# An antibody Fv against a Listeria fibronectin type III domain

The binder covered a hydrophobic patch, an adjoining strand and the polar loops around them on a fibronectin type III domain-containing protein from Listeria. All structures and changes in binding described here came from prediction rather than experiment.

Target: MATTTTKVYDIKFNGNIVTTYQKSGSYKIDNLAPDTNYQIQVRTRTKTVDDTEPANPKITFSGVSEWTAPINVKTQESAVALA

Starting antibody: VH: QVQLVQSGAEVKKPGSSVKVSCKASGGTSNIAANGWVRQAPGQGLEWVGSVNSLFGLPNYARKFQGRVTITADKSSNIAYMELTSLRFEDTAVYYCARPDDDNSIYLFGFGGSESTVWGQGTTVTVSS VL: QSALTQPPSASGSPGQSVTISCTGTYNDIGAIDDVSWYQQHAGKVPKLMIFEDNKRPSGVPDRFSGSKSGNTASLTVSGLQAEDEADYYCSSEGNDDDEEVFGGGTKLTVL

Backbone model:
């Protein structure tokens, strides 16, 4: 196998880029205030791995998409709301 | 606290398709990835894939690439797993799962979650 | 065949400690990362016992502990009790493949 492609992601949180080239495994944004609105946007990039020389793989990135429209998300209320 | 309720058992013929639903209720919307895990009779757990419920960004195990579609509808809080070209070895209980963490927003996967909620399971039997 | 190798069985007497290993076995999985451990009693849904390698969810007894060294994670169950008899699965995130993987499972018998 010489060349593979996958998607990686950039994430914008309240207008600020908080991660780039994020793989789609696990990603969380924690330590947030309760009962609070936040805005999230994402865009994709294409990661290409050329493994023709396995000891020296070449990695390139391309195909940066536009950012999604912002989506508002609201954290749960404080621990009282869990009852 | 979120609860996950899955659609009922299905009996399917080889070569057909099944679509299992998983509705989240009771909790409020931290954005969470919806994961799918199956367990064949007498076998271990096997990850099928996941989807980000906000942006609909799926991730599939290689074994299922091309046969599985995992989607989520944020407006209804329902996630779906559709498996096509069914084979006898697809007979299994299919579980949905997601994190249930109050102070976090999960965009991908549910690894590293402090709390994971599982649906009750949906038995899919592939029989001629 | 799982990308994470667990022993198929383990056993101990009440009050003893048992350690279950979980080792990555494929090059394309890379190092194991964000290891979780799940307990499953017969006919029940899995229950999270350990997350982020060594952290316990609320309500999980502290006799369950996790550790990770190199490409091997371990679940240790001390002070074994009869109700600990169950199947145990590790899981890990893959490196660049964005996959979650489960181990093949270990049947723990309390003698």

Numbering ran sequentially along each chain. Each candidate was compared with the parent, the best design up to that point.

## The heavy-chain CDR3 and its neighbours

The first candidate carried heavy-chain Ile105Gln + Leu107Phe. Ile105 had lain against target Leu32, Ile40 and Val73, and Leu107 against target Ile11, Tyr27 and Ile40. The modelled interface deteriorated, and no reliable binding arrangement emerged. A polar amide and a bulky ring may have fitted this aliphatic patch poorly.

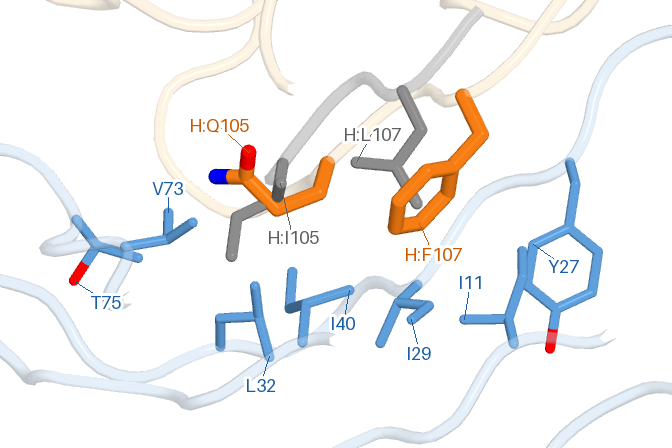
Heavy-chain Ile105Gln + Leu107Phe near target Ile11, Leu32 and Ile40, with old side chains gray, new ones orange and target residues blue. These views use one predicted model apiece and draw its polar contacts as dashes; a bond that most other predictions lack is treated as absent in the text.

Next came heavy-chain Asn59Thr + Leu107Ile + Phe108His with light-chain Glu93His. Leu107 and Phe108 had shared target Ile11 and Tyr27, while the other two grazed the target's Ser24–Ser26 loop. The modelled interaction got weaker, and the binder again could not be placed with confidence. Histidine may have been too polar to replace the phenyl ring.

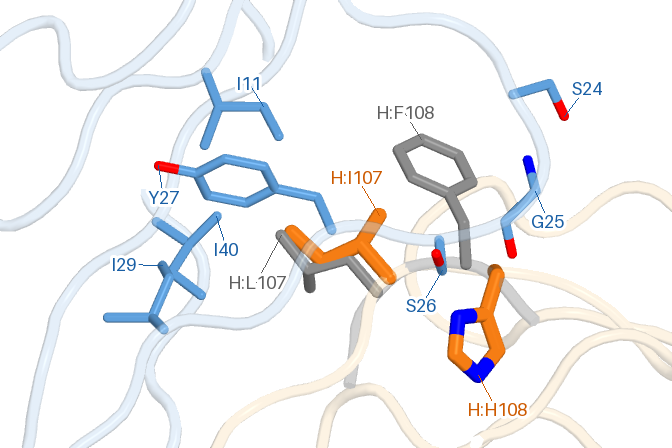
Heavy-chain Phe108His + Leu107Ile beside target Ile11, Ser24 and Tyr27.

Heavy-chain Asp102Arg + light-chain Glu93Asp altered residues that had only brushed the target, at Thr75 and Gln76 and at Gly25 and Ser26, respectively. The pair was predicted to stabilize the complex and was carried forward. Arg102 reached target Gln76, Ser78 and Ala79, and heavy-chain Ser104 gained a hydrogen bond to target Asp30. The longer side chain at 102 plausibly helped.

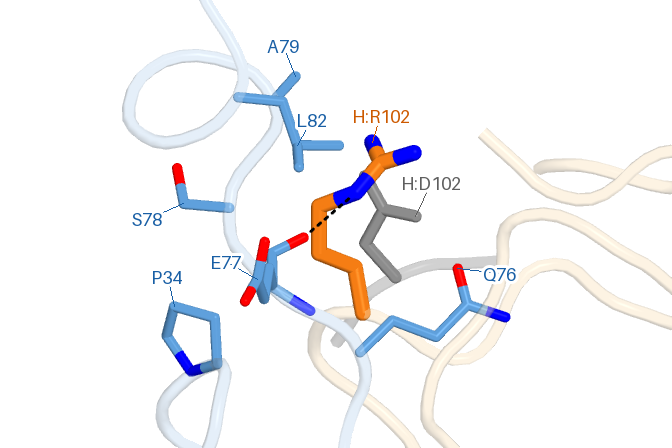
Heavy-chain Asp102Arg near target Gln76, Ser78 and Ala79.

Heavy-chain Tyr106Phe + Leu107Ile changed the ring resting on target Lys28 and the leucine among target Ile11, Tyr27, Ile29 and Ile40. The modelled interface improved, giving a new parent. Both positions kept their partners, so the tyrosine hydroxyl seemed dispensable. Hydrogen bonds appeared from heavy-chain Arg102 to target Gln76 and light-chain Glu100 to target Ser26, though the cause of the gain was unclear.

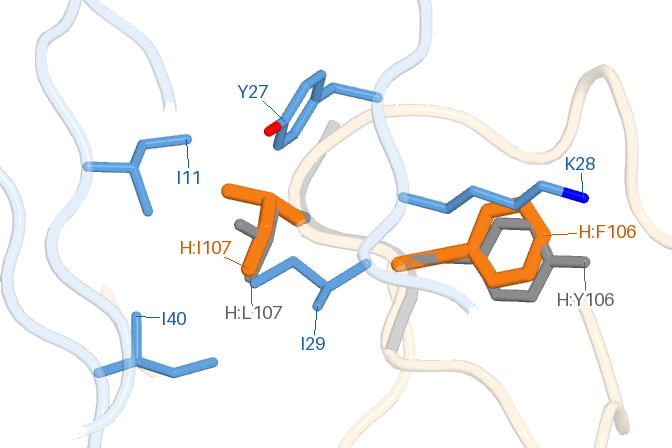
Heavy-chain Tyr106Phe + Leu107Ile with target Tyr27, Lys28 and Ile40.

Heavy-chain Leu57Ile + Asp100Met + Arg102Lys + Ile107Leu followed. Leu57 had touched target Tyr9, Asp100 and Arg102 had hydrogen-bonded to target Gln76, and Ile107 had occupied the hydrophobic patch. The modelled interaction got stronger, and all four were kept. Both bonds to Gln76 disappeared, but Lys102 met target Pro34 and heavy-chain Phe55 spread onto target Gln41 and Thr68. Packing may have mattered more than those hydrogen bonds.

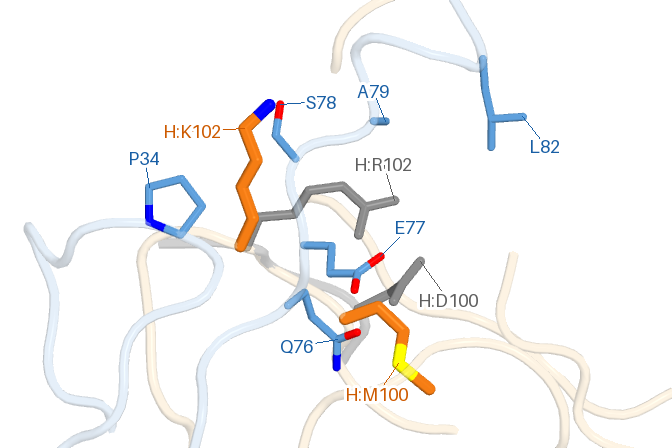
Heavy-chain Arg102Lys + Asp100Met near target Pro34, Gln76 and Ser78.

## The flanking heavy-chain contacts

In heavy-chain Ile31Leu + Gly112Pro, the isoleucine had skimmed target Gln76 and the glycine backbone had hydrogen-bonded to target Lys28. The modelled interface deteriorated sharply. Neither replacement held a steady contact, and heavy-chain Phe108 lost its backbone bond to target Tyr27. Proline, which is rigid and lacks an amide hydrogen, may have distorted the loop.

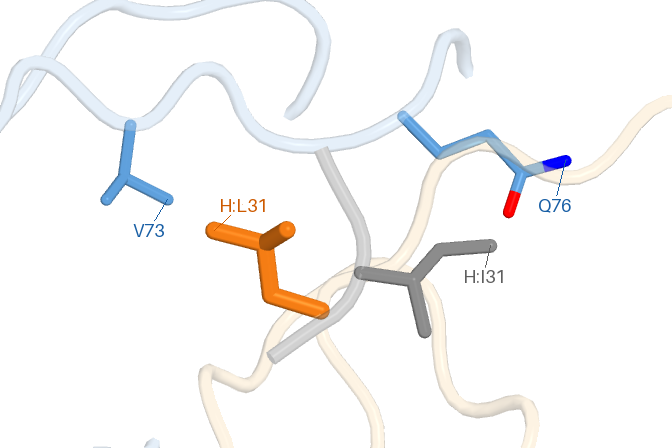
Heavy-chain Ile31Leu near target Val73 and Gln76.

Heavy-chain Phe55Ser + Ile57Leu involved CDR2, where Phe55 had covered target Ile40, Gln41, Val42, Thr68 and Ile71, and Ile57 had met target Tyr9. This was predicted to destabilize the complex greatly. Ser55 scarcely reached Ile71, and Leu57 left Tyr9. Since earlier parents had tolerated Leu57, losing the broad hydrophobic ring was the likelier cause.

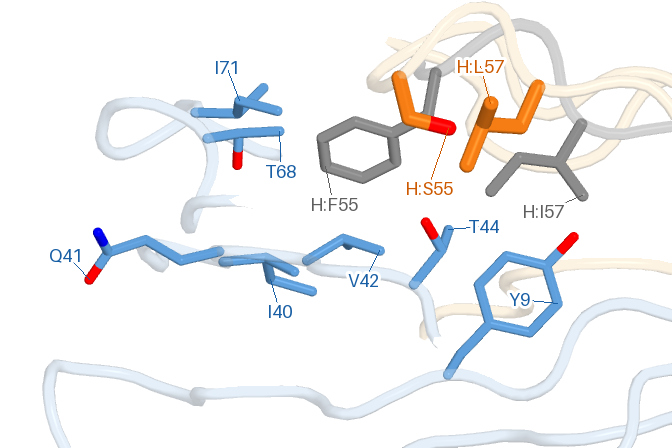
Heavy-chain Phe55Ser + Ile57Leu facing target Tyr9, Ile40, Val42 and Ile71.

## The light chain and the polar loops

Heavy-chain Pro58His was combined with light-chain Asp98Gln + Glu100Arg. Asp98 had hydrogen-bonded to the backbone of target Ser24 and Gly25, while Pro58 and Glu100 had grazed the same loop. The modelled interface improved, and this candidate became the parent. His58 and Gln98 made no lasting contact and Arg100 only brushed target Ser26, but light-chain Asp34 gained a hydrogen bond to that serine. Thinning a crowded run of acidic residues may have let the light chain settle differently.

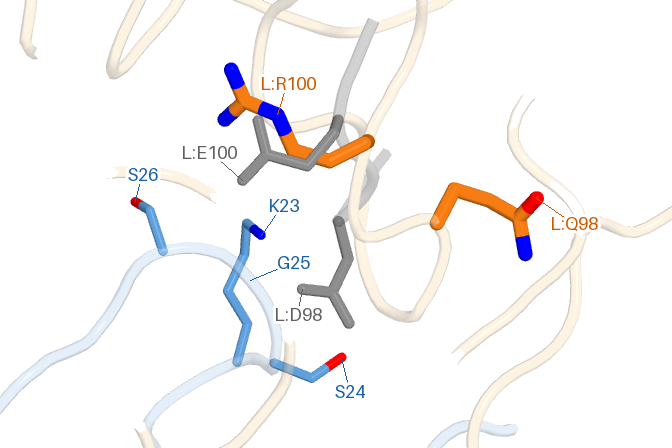
Light-chain Asp98Gln + Glu100Arg beside target Lys23 through Ser26.

The next candidate joined heavy-chain Gly112Lys to light-chain Gly94Thr + Asp96Tyr. The glycines had made backbone hydrogen bonds to target Lys28 and Lys23, respectively, and Asp96 a salt bridge to target Lys47. The modelled interaction got weaker. Lys112 kept its bond and added packing, but Thr94 and Tyr96 lost their polar links, which perhaps outweighed that addition.

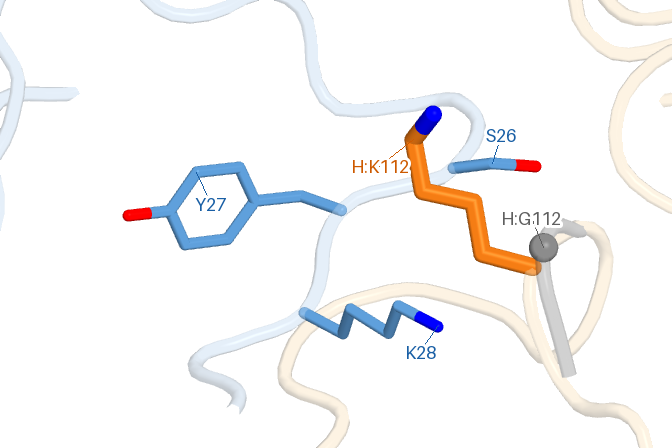
Heavy-chain Gly112Lys against target Ser26, Tyr27 and Lys28.

Heavy-chain Ser29Asn + Gly109Arg came with light-chain Asp34Thr + Asp96Arg. Ser29 had hydrogen-bonded to target Gln76 and Asp34 to target Ser26, while Gly109 had skimmed target Gly25 and Asp96 had paired with target Lys47. A large destabilization of the complex was predicted. Arg109 engaged Gly25 and Arg96 found target Asp51, but these contacts apparently could not replace the three lost polar links.

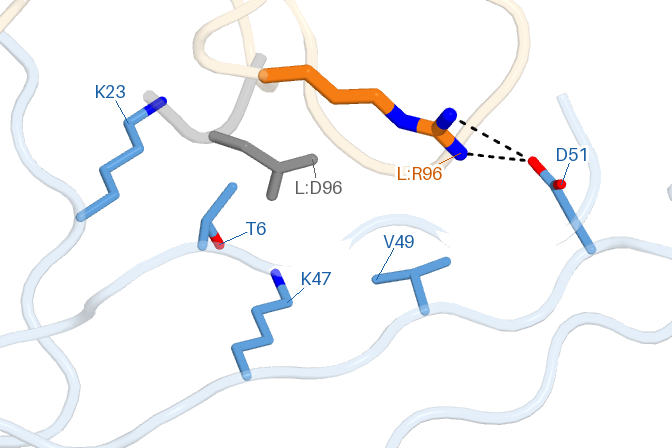
Light-chain Asp96Arg near target Lys47 and Asp51.

## The central strand and hydrophobic patch

Heavy-chain Phe55Val + Ser104Asn + Ile105Ser accompanied light-chain Asp96Tyr. Phe55 and Ile105 had shared target Ile40 and Val73, Ser104 had bonded to target Asp30, and Asp96 to target Lys47. The modelled interface deteriorated severely, and the binder shifted. Val55 retained only target Val42 and Ile71, while Ser105 moved to target Lys28 and Asp30. Shrinking two hydrophobic side chains probably left the patch poorly covered.

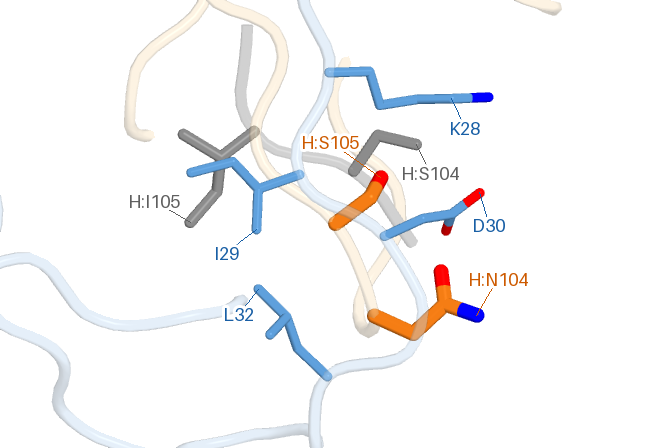
Heavy-chain Ile105Ser + Ser104Asn near target Lys28, Asp30 and Leu32, with the old binder laid onto the new pose.

Heavy-chain Ser104Leu + Ile105Glu and light-chain Asp97Arg replaced, in order, the partner of target Asp30, the side chain nestled among target Leu32, Tyr38 and Ile40, and a contact with target Thr6. The modelled interaction got much weaker, with no dependable placement. Burying a carboxylate among hydrophobic residues would probably have been costly.

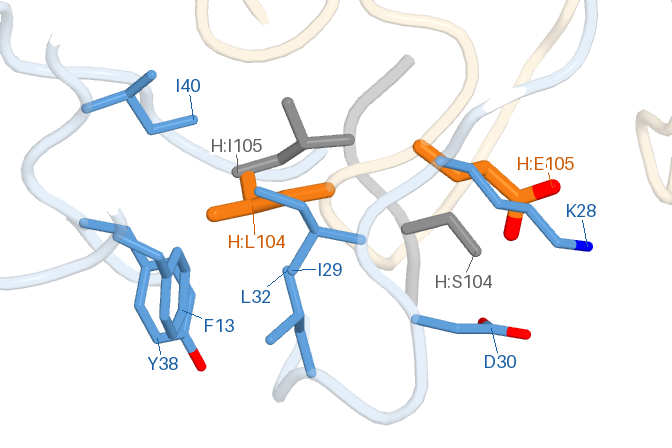
Heavy-chain Ile105Glu + Ser104Leu, laid onto the earlier pose, near target Asp30, Leu32 and Ile40.

## The rim of the interface

Light-chain Asp34Glu + Asp93Thr + Gly94Glu altered a network in which both aspartates had hydrogen-bonded to target Ser26, and Asp93 and Gly94 had held target Lys23. The modelled interface deteriorated. Glu34 preserved its bond, but Thr93 and Glu94 released Lys23, suggesting that the salt bridge or backbone bond there had been useful.

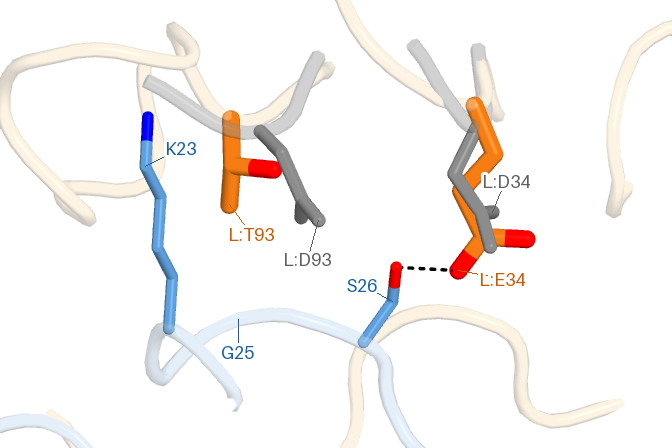
Light-chain Asp93Thr + Asp34Glu with target Lys23, Gly25 and Ser26.

Heavy-chain Met100Gln + Lys102Glu was paired with light-chain Glu99Asp. Met100 had grazed target Gln76, Lys102 had lain along target Pro34, Gln76 and Ser78, and Glu99 against target Ser24 and Gly25. The modelled interaction stayed about the same, and the parent was retained. Gln100 leaned on Gln76, Asp99 bonded to Ser24, and Glu102 kept the lysine's partners, implying that reach mattered more than charge at 102.

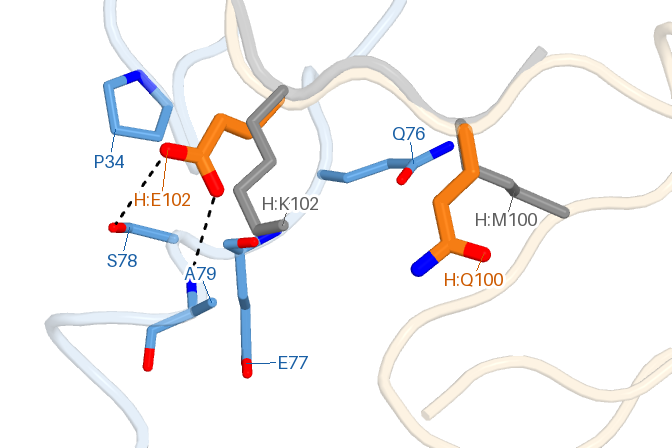
Heavy-chain Lys102Glu + Met100Gln beside target Pro34, Gln76 and Ser78.

Heavy-chain Phe108Tyr + Gly109Tyr enlarged the ring between target Tyr9 and Tyr27 and the glycine skirting target Gly25. The pair was predicted to destabilize the complex substantially. Tyr108 gained backbone hydrogen bonds and Tyr109 made only glancing contact, while light-chain Asp34 lost target Ser26. Crowding was possible, although the contacts did not explain so large a change.

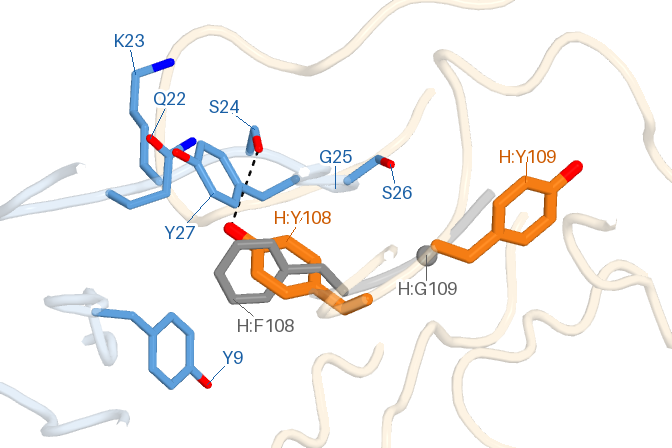
Heavy-chain Phe108Tyr + Gly109Tyr near target Tyr9, Gly25, Ser26 and Tyr27.

Heavy-chain Ser104Gly + light-chain Asp96Phe changed the partners of target Asp30 and Lys47, respectively. The modelled interaction got far weaker. Gly104 hardly met the strand, and Phe96 settled on target Val49. That hydrophobic contact apparently could not compensate for a hydrogen bond and a salt bridge.

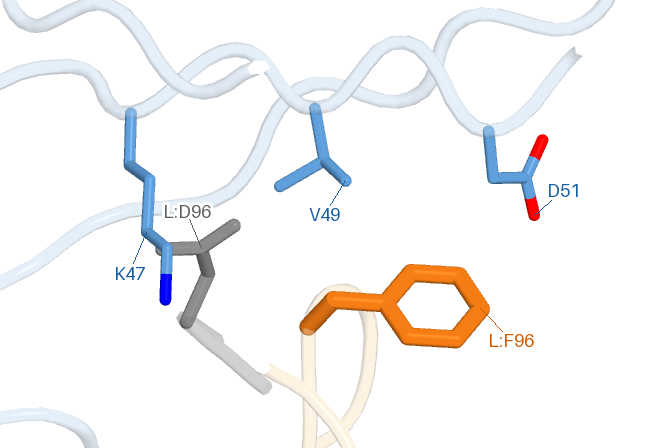
Light-chain Asp96Phe near target Lys47, Val49 and Asp51, with the old binder laid onto the new pose.

## What the target favored

The best design was the eighth candidate, with a confidently modelled interface and predicted binding far stronger than at the start. It carried heavy-chain Leu57Ile + Pro58His + Asp100Met + Asp102Lys + Tyr106Phe and light-chain Glu93Asp + Asp98Gln + Glu100Arg.

Final antibody: VH: QVQLVQSGAEVKKPGSSVKVSCKASGGTSNIAANGWVRQAPGQGLEWVGSVNSLFGIHNYARKFQGRVTITADKSSNIAYMELTSLRFEDTAVYYCARPMDKNSIFLFGFGGSESTVWGQGTTVTVSS VL: QSALTQPPSASGSPGQSVTISCTGTYNDIGAIDDVSWYQQHAGKVPKLMIFEDNKRPSGVPDRFSGSKSGNTASLTVSGLQAEDEADYYCSSDGNDDQERVFGGGTKLTVL

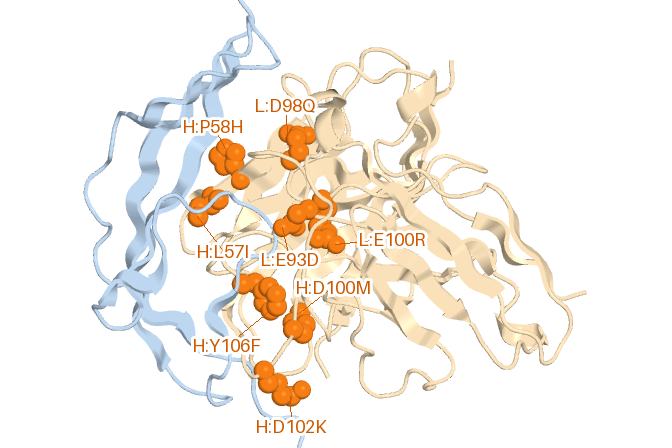
The final complex, with the target pale blue, the binder pale orange and side chains differing from the start as orange spheres.

Mutations always came in groups, so individual preferences remained inferences. The predictions favored a heavy-chain CDR3 that paired its backbone with the target around Lys28–Leu32 and covered the adjacent patch with hydrophobic side chains: isoleucine at 105, leucine or isoleucine at 107, and phenylalanine at 108. Heavy-chain Phe55 completed the cover over target Ile40, Val42 and Ile71. Heavy-chain 102 suited a long side chain of either charge.

Around this core, they favored heavy-chain Ser104 against target Asp30, light-chain carboxylates at 34, 93 and 96 facing target Ser26, Lys23 and Lys47, and glycines at heavy-chain 109 and 112 and light-chain 94. The changes to avoid, by these predictions, were shrinking heavy-chain Phe55, making heavy-chain 105 polar or charged, enlarging those glycines and giving up the salt bridges to the target's lysines.